Shaping a small helical binder against a flavin reductase

The starting design is a 68-residue minibinder that lays two helices against a mostly helical patch of a Micromonosporaceae flavin reductase. All structures and binding outcomes described here are computed predictions, with nothing measured in the lab.

Target sequence: MGLLSVHQPVRPQWICAGCGAAWPCRTRKRQLVAEFTGARISLILHLSAYLVQACEDLPHTPSGVLHARFLAWPRSAALRNE

Starting binder: SLKEELIKLAELPILVFEDLIEAIEEENGETGDSSETSSETIDEVIKLFAIFIEKFMRVIERKLKEEE

The binder's first helix makes most of the contacts. Its Leu12, Leu15, Leu20 and Ile24 cover a stretch of the target running from Ser63 and His67 to Ile41, Ile44 and Leu45, while its Asp19, Glu22 and Glu26 pair with the target's Arg75 and Arg40. On the second helix, Leu48 and Phe52 rest against the target's Leu45, Ser48 and Val52, and Arg62 forms a salt bridge with the target's Glu56.

Every change below is made in the binder. Each variant is compared with the parent sequence, meaning the best design up to that point.

Should lysine 47 to arginine be considered a gain-of-binding variant? No, predicted binding is neutral. Neither side chain makes lasting contact with the target from this spot on the second helix, and both are positive, so the interface probably sees little difference. Lysine stays.

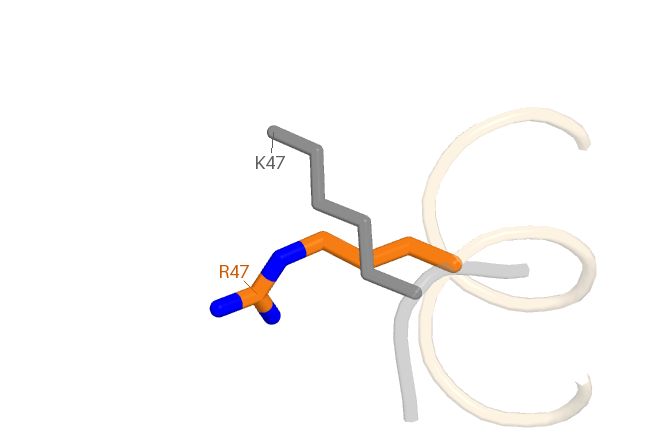
Lysine 47 to arginine, with the old side chain in gray and the new in orange; target residues, blue in these close-ups, are too distant to appear here. These views use one predicted model apiece and draw its polar contacts as dashes; only those that persist from model to model count as bonds in the text.

Suppose we say that phenylalanine 56 to leucine would impair recognition of the target. Is that true? No, recognition is predicted to improve. Both side chains only graze the target's Val52, but on the other helix the binder's Leu9 now meets the target's Cys55, and its Glu27 meets Ile41. The smaller residue may let the helices settle more comfortably on the target. Leu56 joins the parent sequence.

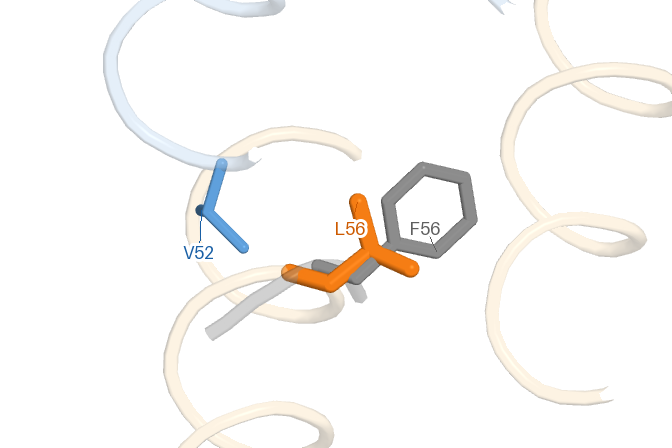
Phenylalanine 56 to leucine, beside the target's Val52.

In which direction, if any, does leucine 20 to asparagine move binding? Steeply downward, in the prediction. Leu20, on the first helix, lies against the target's Ile44 and Leu45, and with asparagine there the binder finds no reliable placement. A polar amide is probably costly to bury against hydrocarbon side chains that offer it no hydrogen bonds. Leucine is kept.

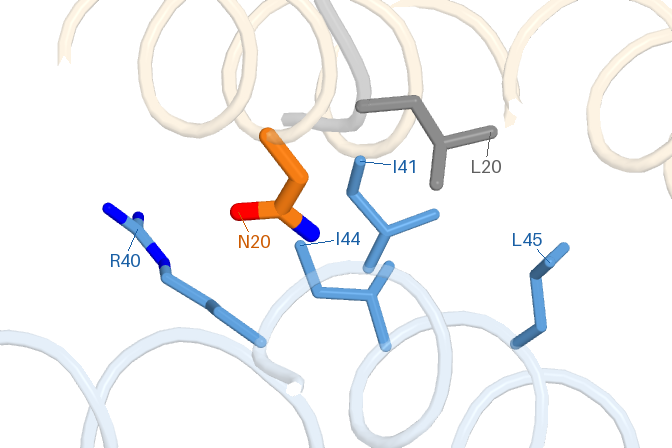
Leucine 20 to asparagine, overlaid on the parent's pose near the target's Arg40, Ile41, Ile44 and Leu45.

Is it true that aspartate 19 to asparagine would leave binding unaffected? No, predicted binding drops sharply. Asparagine keeps aspartate's hydrogen bond to the target's His67 but loses its packing against Ile44. The second helix picks up contacts with the target's Ser48 and Val52, while the binder's Arg62 salt bridge and Leu9 contact disappear. Since the two side chains are so alike in shape, the negative charge may be what matters, with the target's Arg75 nearby. Asp19 remains.

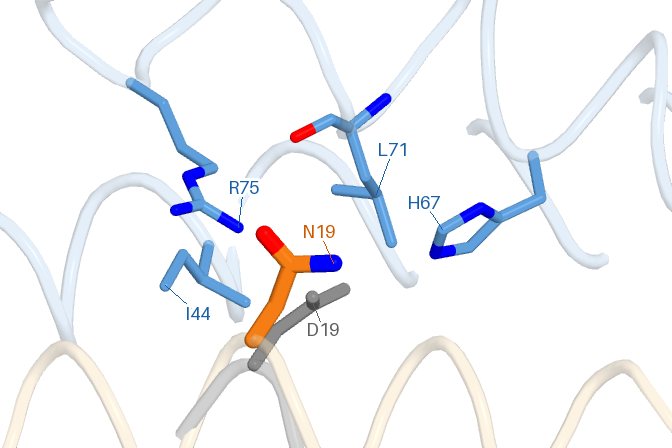
Aspartate 19 to asparagine, with the target's Ile44, His67, Leu71 and Arg75.

Should the valine 59 to phenylalanine variant count as a downgrade from the parent sequence? Yes, a large predicted downgrade. Val59, late in the second helix, touches the target's Glu56. The ring reaches Val52 and Cys55 as well, but at the far end of the interface the binder's Glu27 leaves the target's Ile41. The added bulk may lever the binder out of its best position, a reminder that touching more of the target need not mean fitting it better. The change is dropped.

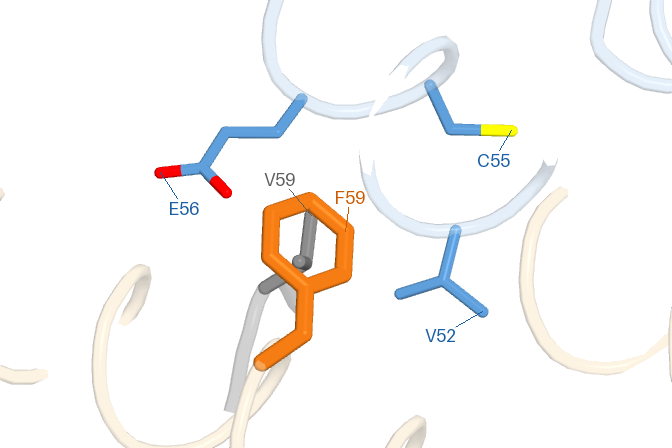
Valine 59 to phenylalanine, facing the target's Val52, Cys55 and Glu56.

Will the target be bound less tightly after changing glutamate 26 to aspartate? No, about equally tightly, by the calculation. Both acids form a salt bridge with the target's Arg40 near the end of the first helix, and the flexible arginine can presumably accommodate the shorter partner. The parent sequence keeps glutamate.

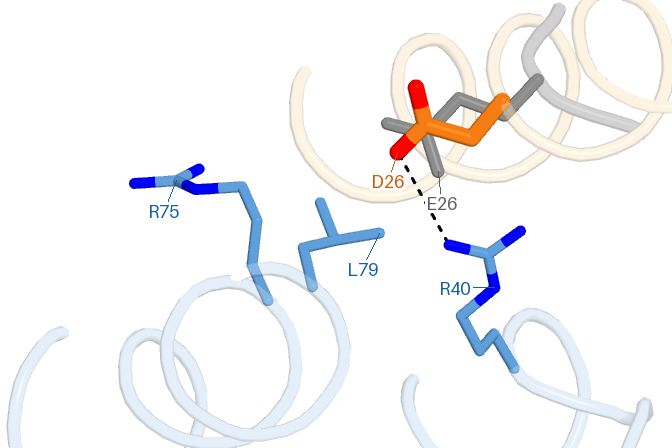
Glutamate 26 to aspartate, near the target's Arg40, Arg75 and Leu79.

Does isoleucine 24 to glycine gain binding? No, it is predicted to lose binding. Ile24 sits against the target's Ile41, which glycine hardly reaches. Other contacts shuffle: the binder's Leu20 picks up Ile41, for instance, while its Leu12 slips off the target's Ser63 and His67. Glycine removes hydrophobic surface and tends to loosen a helix, and either could contribute. Isoleucine stays.

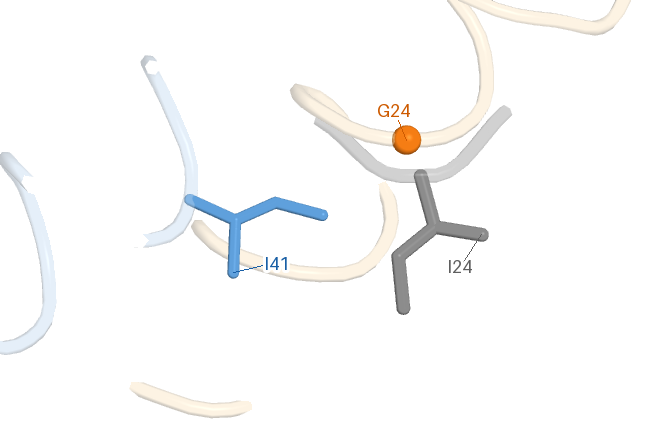
Isoleucine 24 to glycine, opposite the target's Ile41.

Consider the claim that glutamate 26 to phenylalanine would impair recognition. Does it hold? No, modelled recognition stays steady. The salt bridge to the target's Arg40 gives way to a ring resting on that arginine, and the binder's neighboring Glu27 forms hydrogen bonds to the backbone of the target's Arg40 and Ile41. Either the new contacts compensate or the salt bridge contributes little. The change is not adopted.

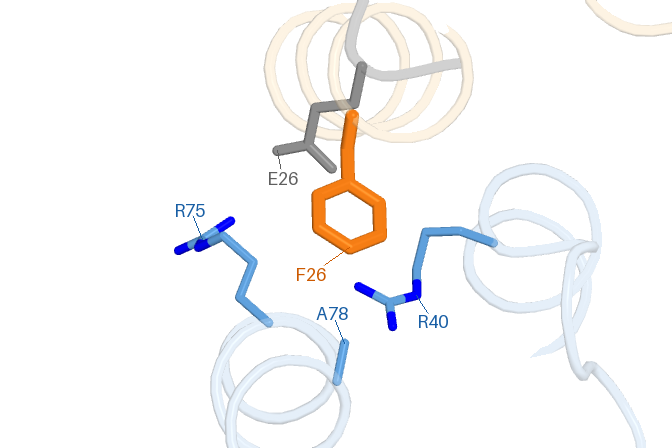
Glutamate 26 to phenylalanine, with the target's Arg40, Arg75 and Ala78.

Which way, if either, does binding go with leucine 12 to glutamate? Far downward, the prediction says. In the parent sequence, Leu12 nestles against the target's Ser63 and His67, whereas the variant has no convincing bound arrangement. The likely problem is a charge, which prefers water, placed where the first helix closes onto the target. Leu12 is retained.

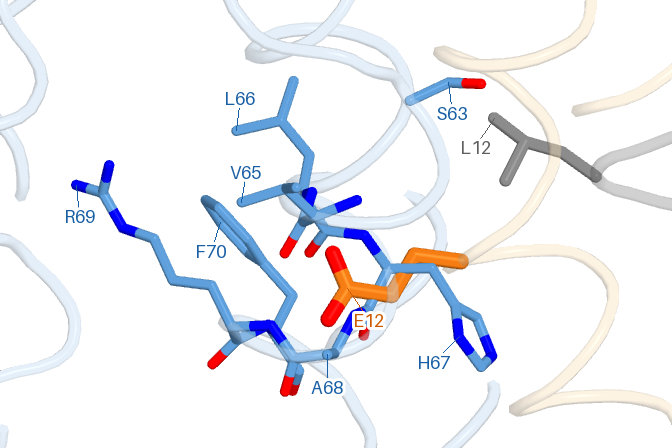
Leucine 12 to glutamate, overlaid on the parent's pose beside target residues including Ser63, Leu66, His67 and Phe70.

Would valine 45 to glutamate leave binding as it is? No, predicted binding rises. On the second helix, valine touches the target's Ile41 and Leu45, and glutamate keeps only Ile41. Farther away, the binder's Glu11 gains a hydrogen bond to the target's Ser63, as Lys8 loses its own. The binder's Leu12 trades Ser63 for the target's Val52 and Cys55, and its Leu9 leaves Cys55. The local contacts don't explain the gain, which may come from this reseating of the first helix. Glu45 is carried forward.

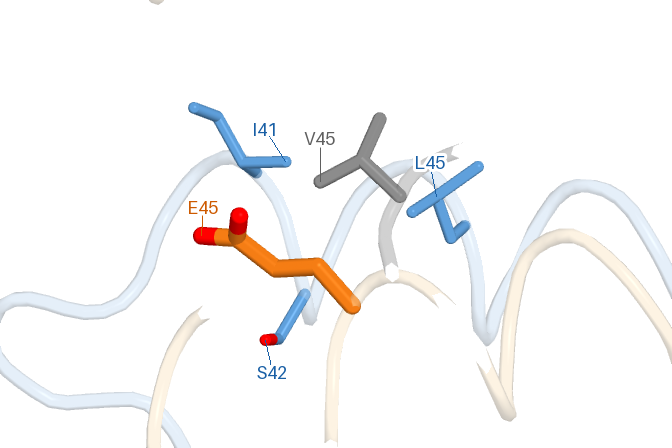
Valine 45 to glutamate, next to the target's Ile41, Ser42 and Leu45.

Is the leucine 20 to alanine variant a step down from the parent sequence? Yes, it is a predicted downgrade. Leu20 now contacts the target's Ile41, Ile44 and Leu45, while alanine merely brushes the two isoleucines. Together with the asparagine result, this suggests that the site needs both nonpolar character and enough size to fill it, with polarity the costlier departure. Leucine stays in place.

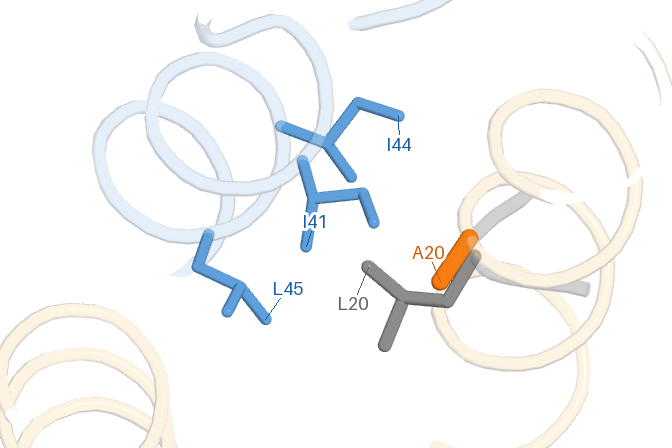
Leucine 20 to alanine, against the target's Ile41, Ile44 and Leu45.

Is the target held less tightly after alanine 23 to glutamate? No, the computed binding is about the same. Ala23 touches the target's Arg40, and the longer glutamate also reaches Ile41 and Ile44. The binder's Lys8 and Glu45 add contacts too, but its Glu26 loses the salt bridge to Arg40. Gains and losses may simply cancel, and alanine is kept.

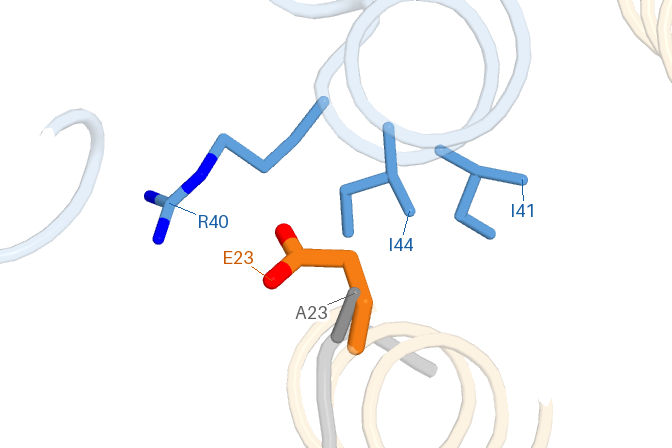
Alanine 23 to glutamate, with the target's Arg40, Ile41 and Ile44.

Should glutamate 44 to isoleucine be called a gain-of-binding variant? No, it is predicted to be neutral. Either residue just skims the target's Ser42 from the second helix, so the new hydrophobic side chain seems to have little to bury itself against. Glutamate remains.

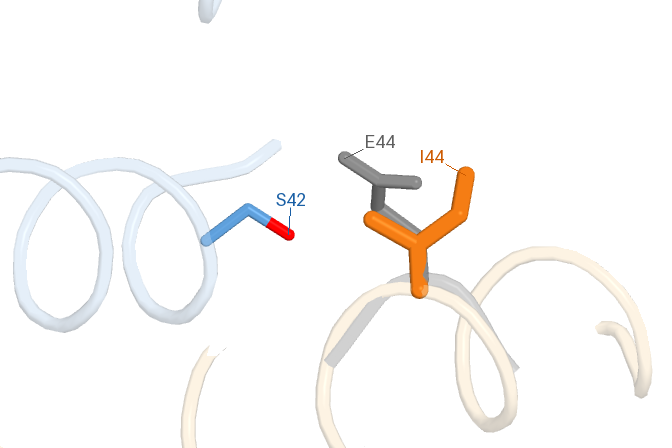
Glutamate 44 to isoleucine, near the target's Ser42.

Take the statement that lysine 8 to arginine would impair recognition. True? Not true; predicted recognition improves. In the parent sequence, Lys8 reaches from early in the first helix to a target loop, hydrogen bonding to the backbone of Pro59 and Thr61 and leaning on Ser63. Arginine bonds to the backbone of the target's Cys55, Leu58 and Thr61, and lies against Cys55 and Pro59. Its broad guanidinium group can donate hydrogen bonds in several directions, which probably suits the carbonyls exposed where a target helix ends and turns into loop. Arg8 enters the parent sequence.

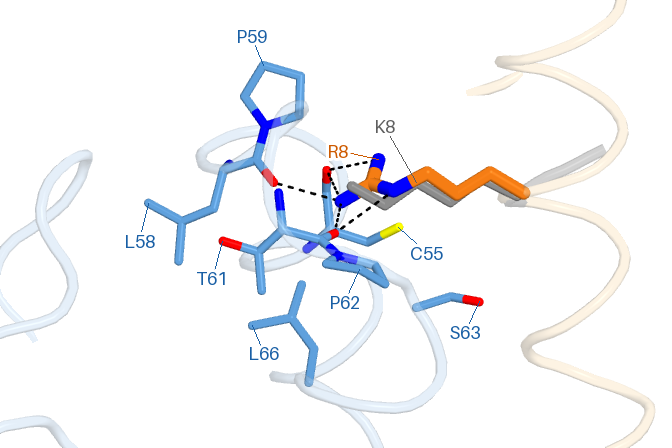
Lysine 8 to arginine, among the target's Cys55, Leu58, Pro59, Thr61, Pro62, Ser63 and Leu66.

For glutamate 45 to alanine, what is the direction of any change in binding? Strongly downward, as modelled. Alanine still touches the target's Ile41, but the binder sits differently. Its Glu44 and Leu48 gain contacts around Ile41, while its Val16, Leu20 and Ile24 lose their hold on the target's Ser48, Leu45 and Ile41, respectively. Valine served here earlier, so charge cannot be the whole story; a side chain larger than alanine may help set the binder's angle. Glu45 is kept.

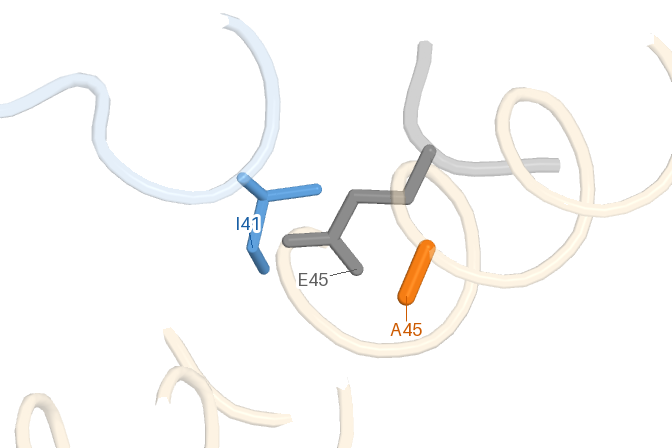
Glutamate 45 to alanine beside the target's Ile41, with the parent binder overlaid on the variant's pose.

Is it true that arginine 8 to isoleucine would make no difference to binding? No, a large drop is predicted. The hydrogen bonds to the backbone of the target's Cys55, Leu58 and Thr61 vanish, leaving only a glancing contact with Ser63. Isoleucine lacks both the reach and the hydrogen bond donors of lysine and arginine, which likely accounts for the loss. Arginine stays.

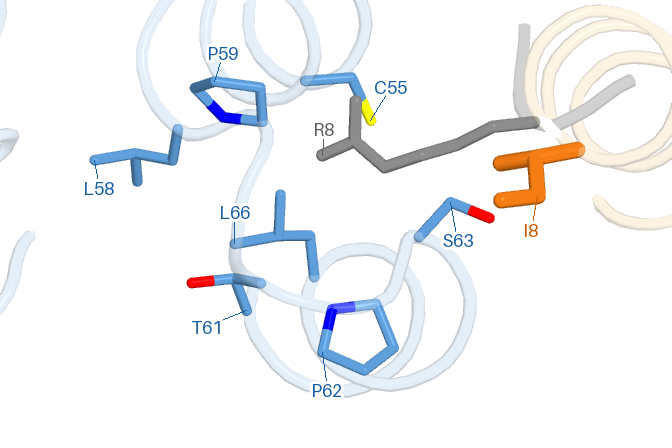
Arginine 8 to isoleucine, by the target's Cys55 and loop residues including Leu58, Pro59 and Thr61.

Would the valine 16 to tryptophan variant be a downgrade? Yes, a severe one in the prediction. Val16 sits in the middle of the first helix against the target's small Ser48, and with tryptophan no trustworthy complex emerges. There is probably no room for a double ring where the two proteins approach so closely. Valine is retained.

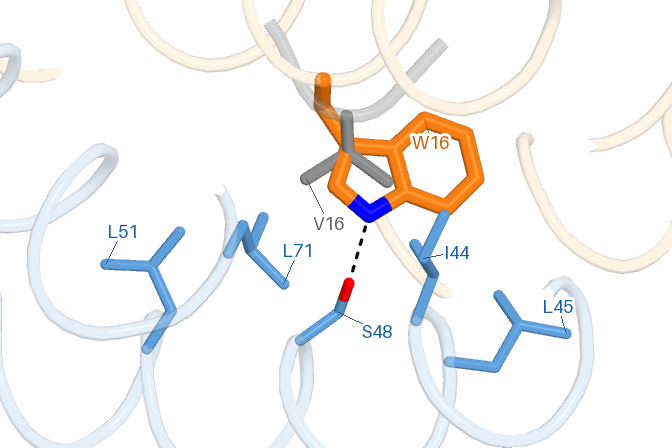
Valine 16 to tryptophan, with the target's Ile44, Leu45, Ser48, Leu51 and Leu71.

With Glu45 and Arg8 now in the parent sequence, will glutamate 26 to aspartate make the target less tightly bound? No, predicted binding is again essentially equal. The salt bridge to the target's Arg40 survives, so this edge of the interface still seems indifferent to the acid's length. Glutamate stays.

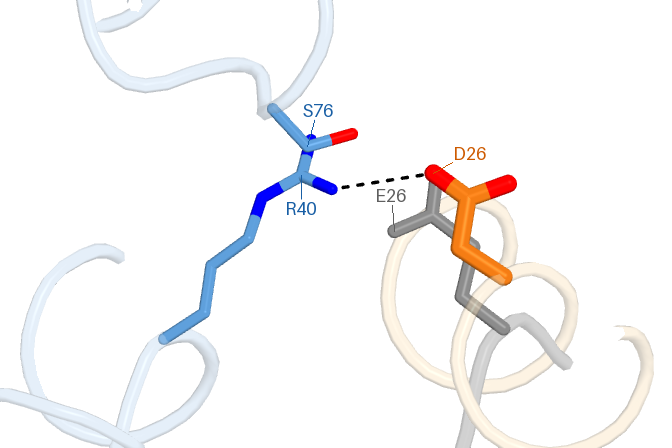
Glutamate 26 to aspartate, near the target's Arg40 and Ser76.

The best design overall carries three changes: phenylalanine 56 to leucine, valine 45 to glutamate and lysine 8 to arginine. It is predicted to bind far better than the starting design, and its interface is modelled with confidence.

Final binder: SLKEELIRLAELPILVFEDLIEAIEEENGETGDSSETSSETIDEEIKLFAIFIEKLMRVIERKLKEEE

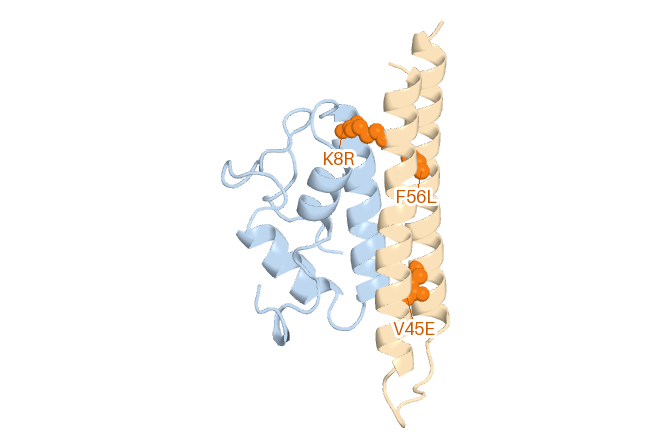
The whole final complex, with the target in pale blue, the binder in pale orange and the side chains that differ from the start as orange spheres.

What does this target want from a binder? The predictions favor a closely fitted nonpolar stripe on the first helix: Leu12 against the target's Leu51, Val52 and Cys55, a compact Val16 over its Ser48, Leu20 on its Ile44 and Leu45, and Ile24 on its Ile41. They also favor particular polar groups, with Arg8 bonding to the backbone of the target's helix end and loop, and a charged Asp19 at the target's His67.

On the second helix, the predictions prefer Glu45 to valine or alanine, Leu56 to phenylalanine, and a small Val59. The binder's Leu48, Phe49, Phe52, Lys55 and Arg62 also meet the target, though none is varied here. Binder positions 23, 26, 44 and 47 tolerate the changes tried without any predicted gain.

The changes to avoid, by these predictions, are burying a charge or amide at binder positions 12 or 20, shrinking 20, 24 or 45, neutralizing 19, removing the hydrogen bond donors at 8, and crowding 16 or 59 with aromatic rings.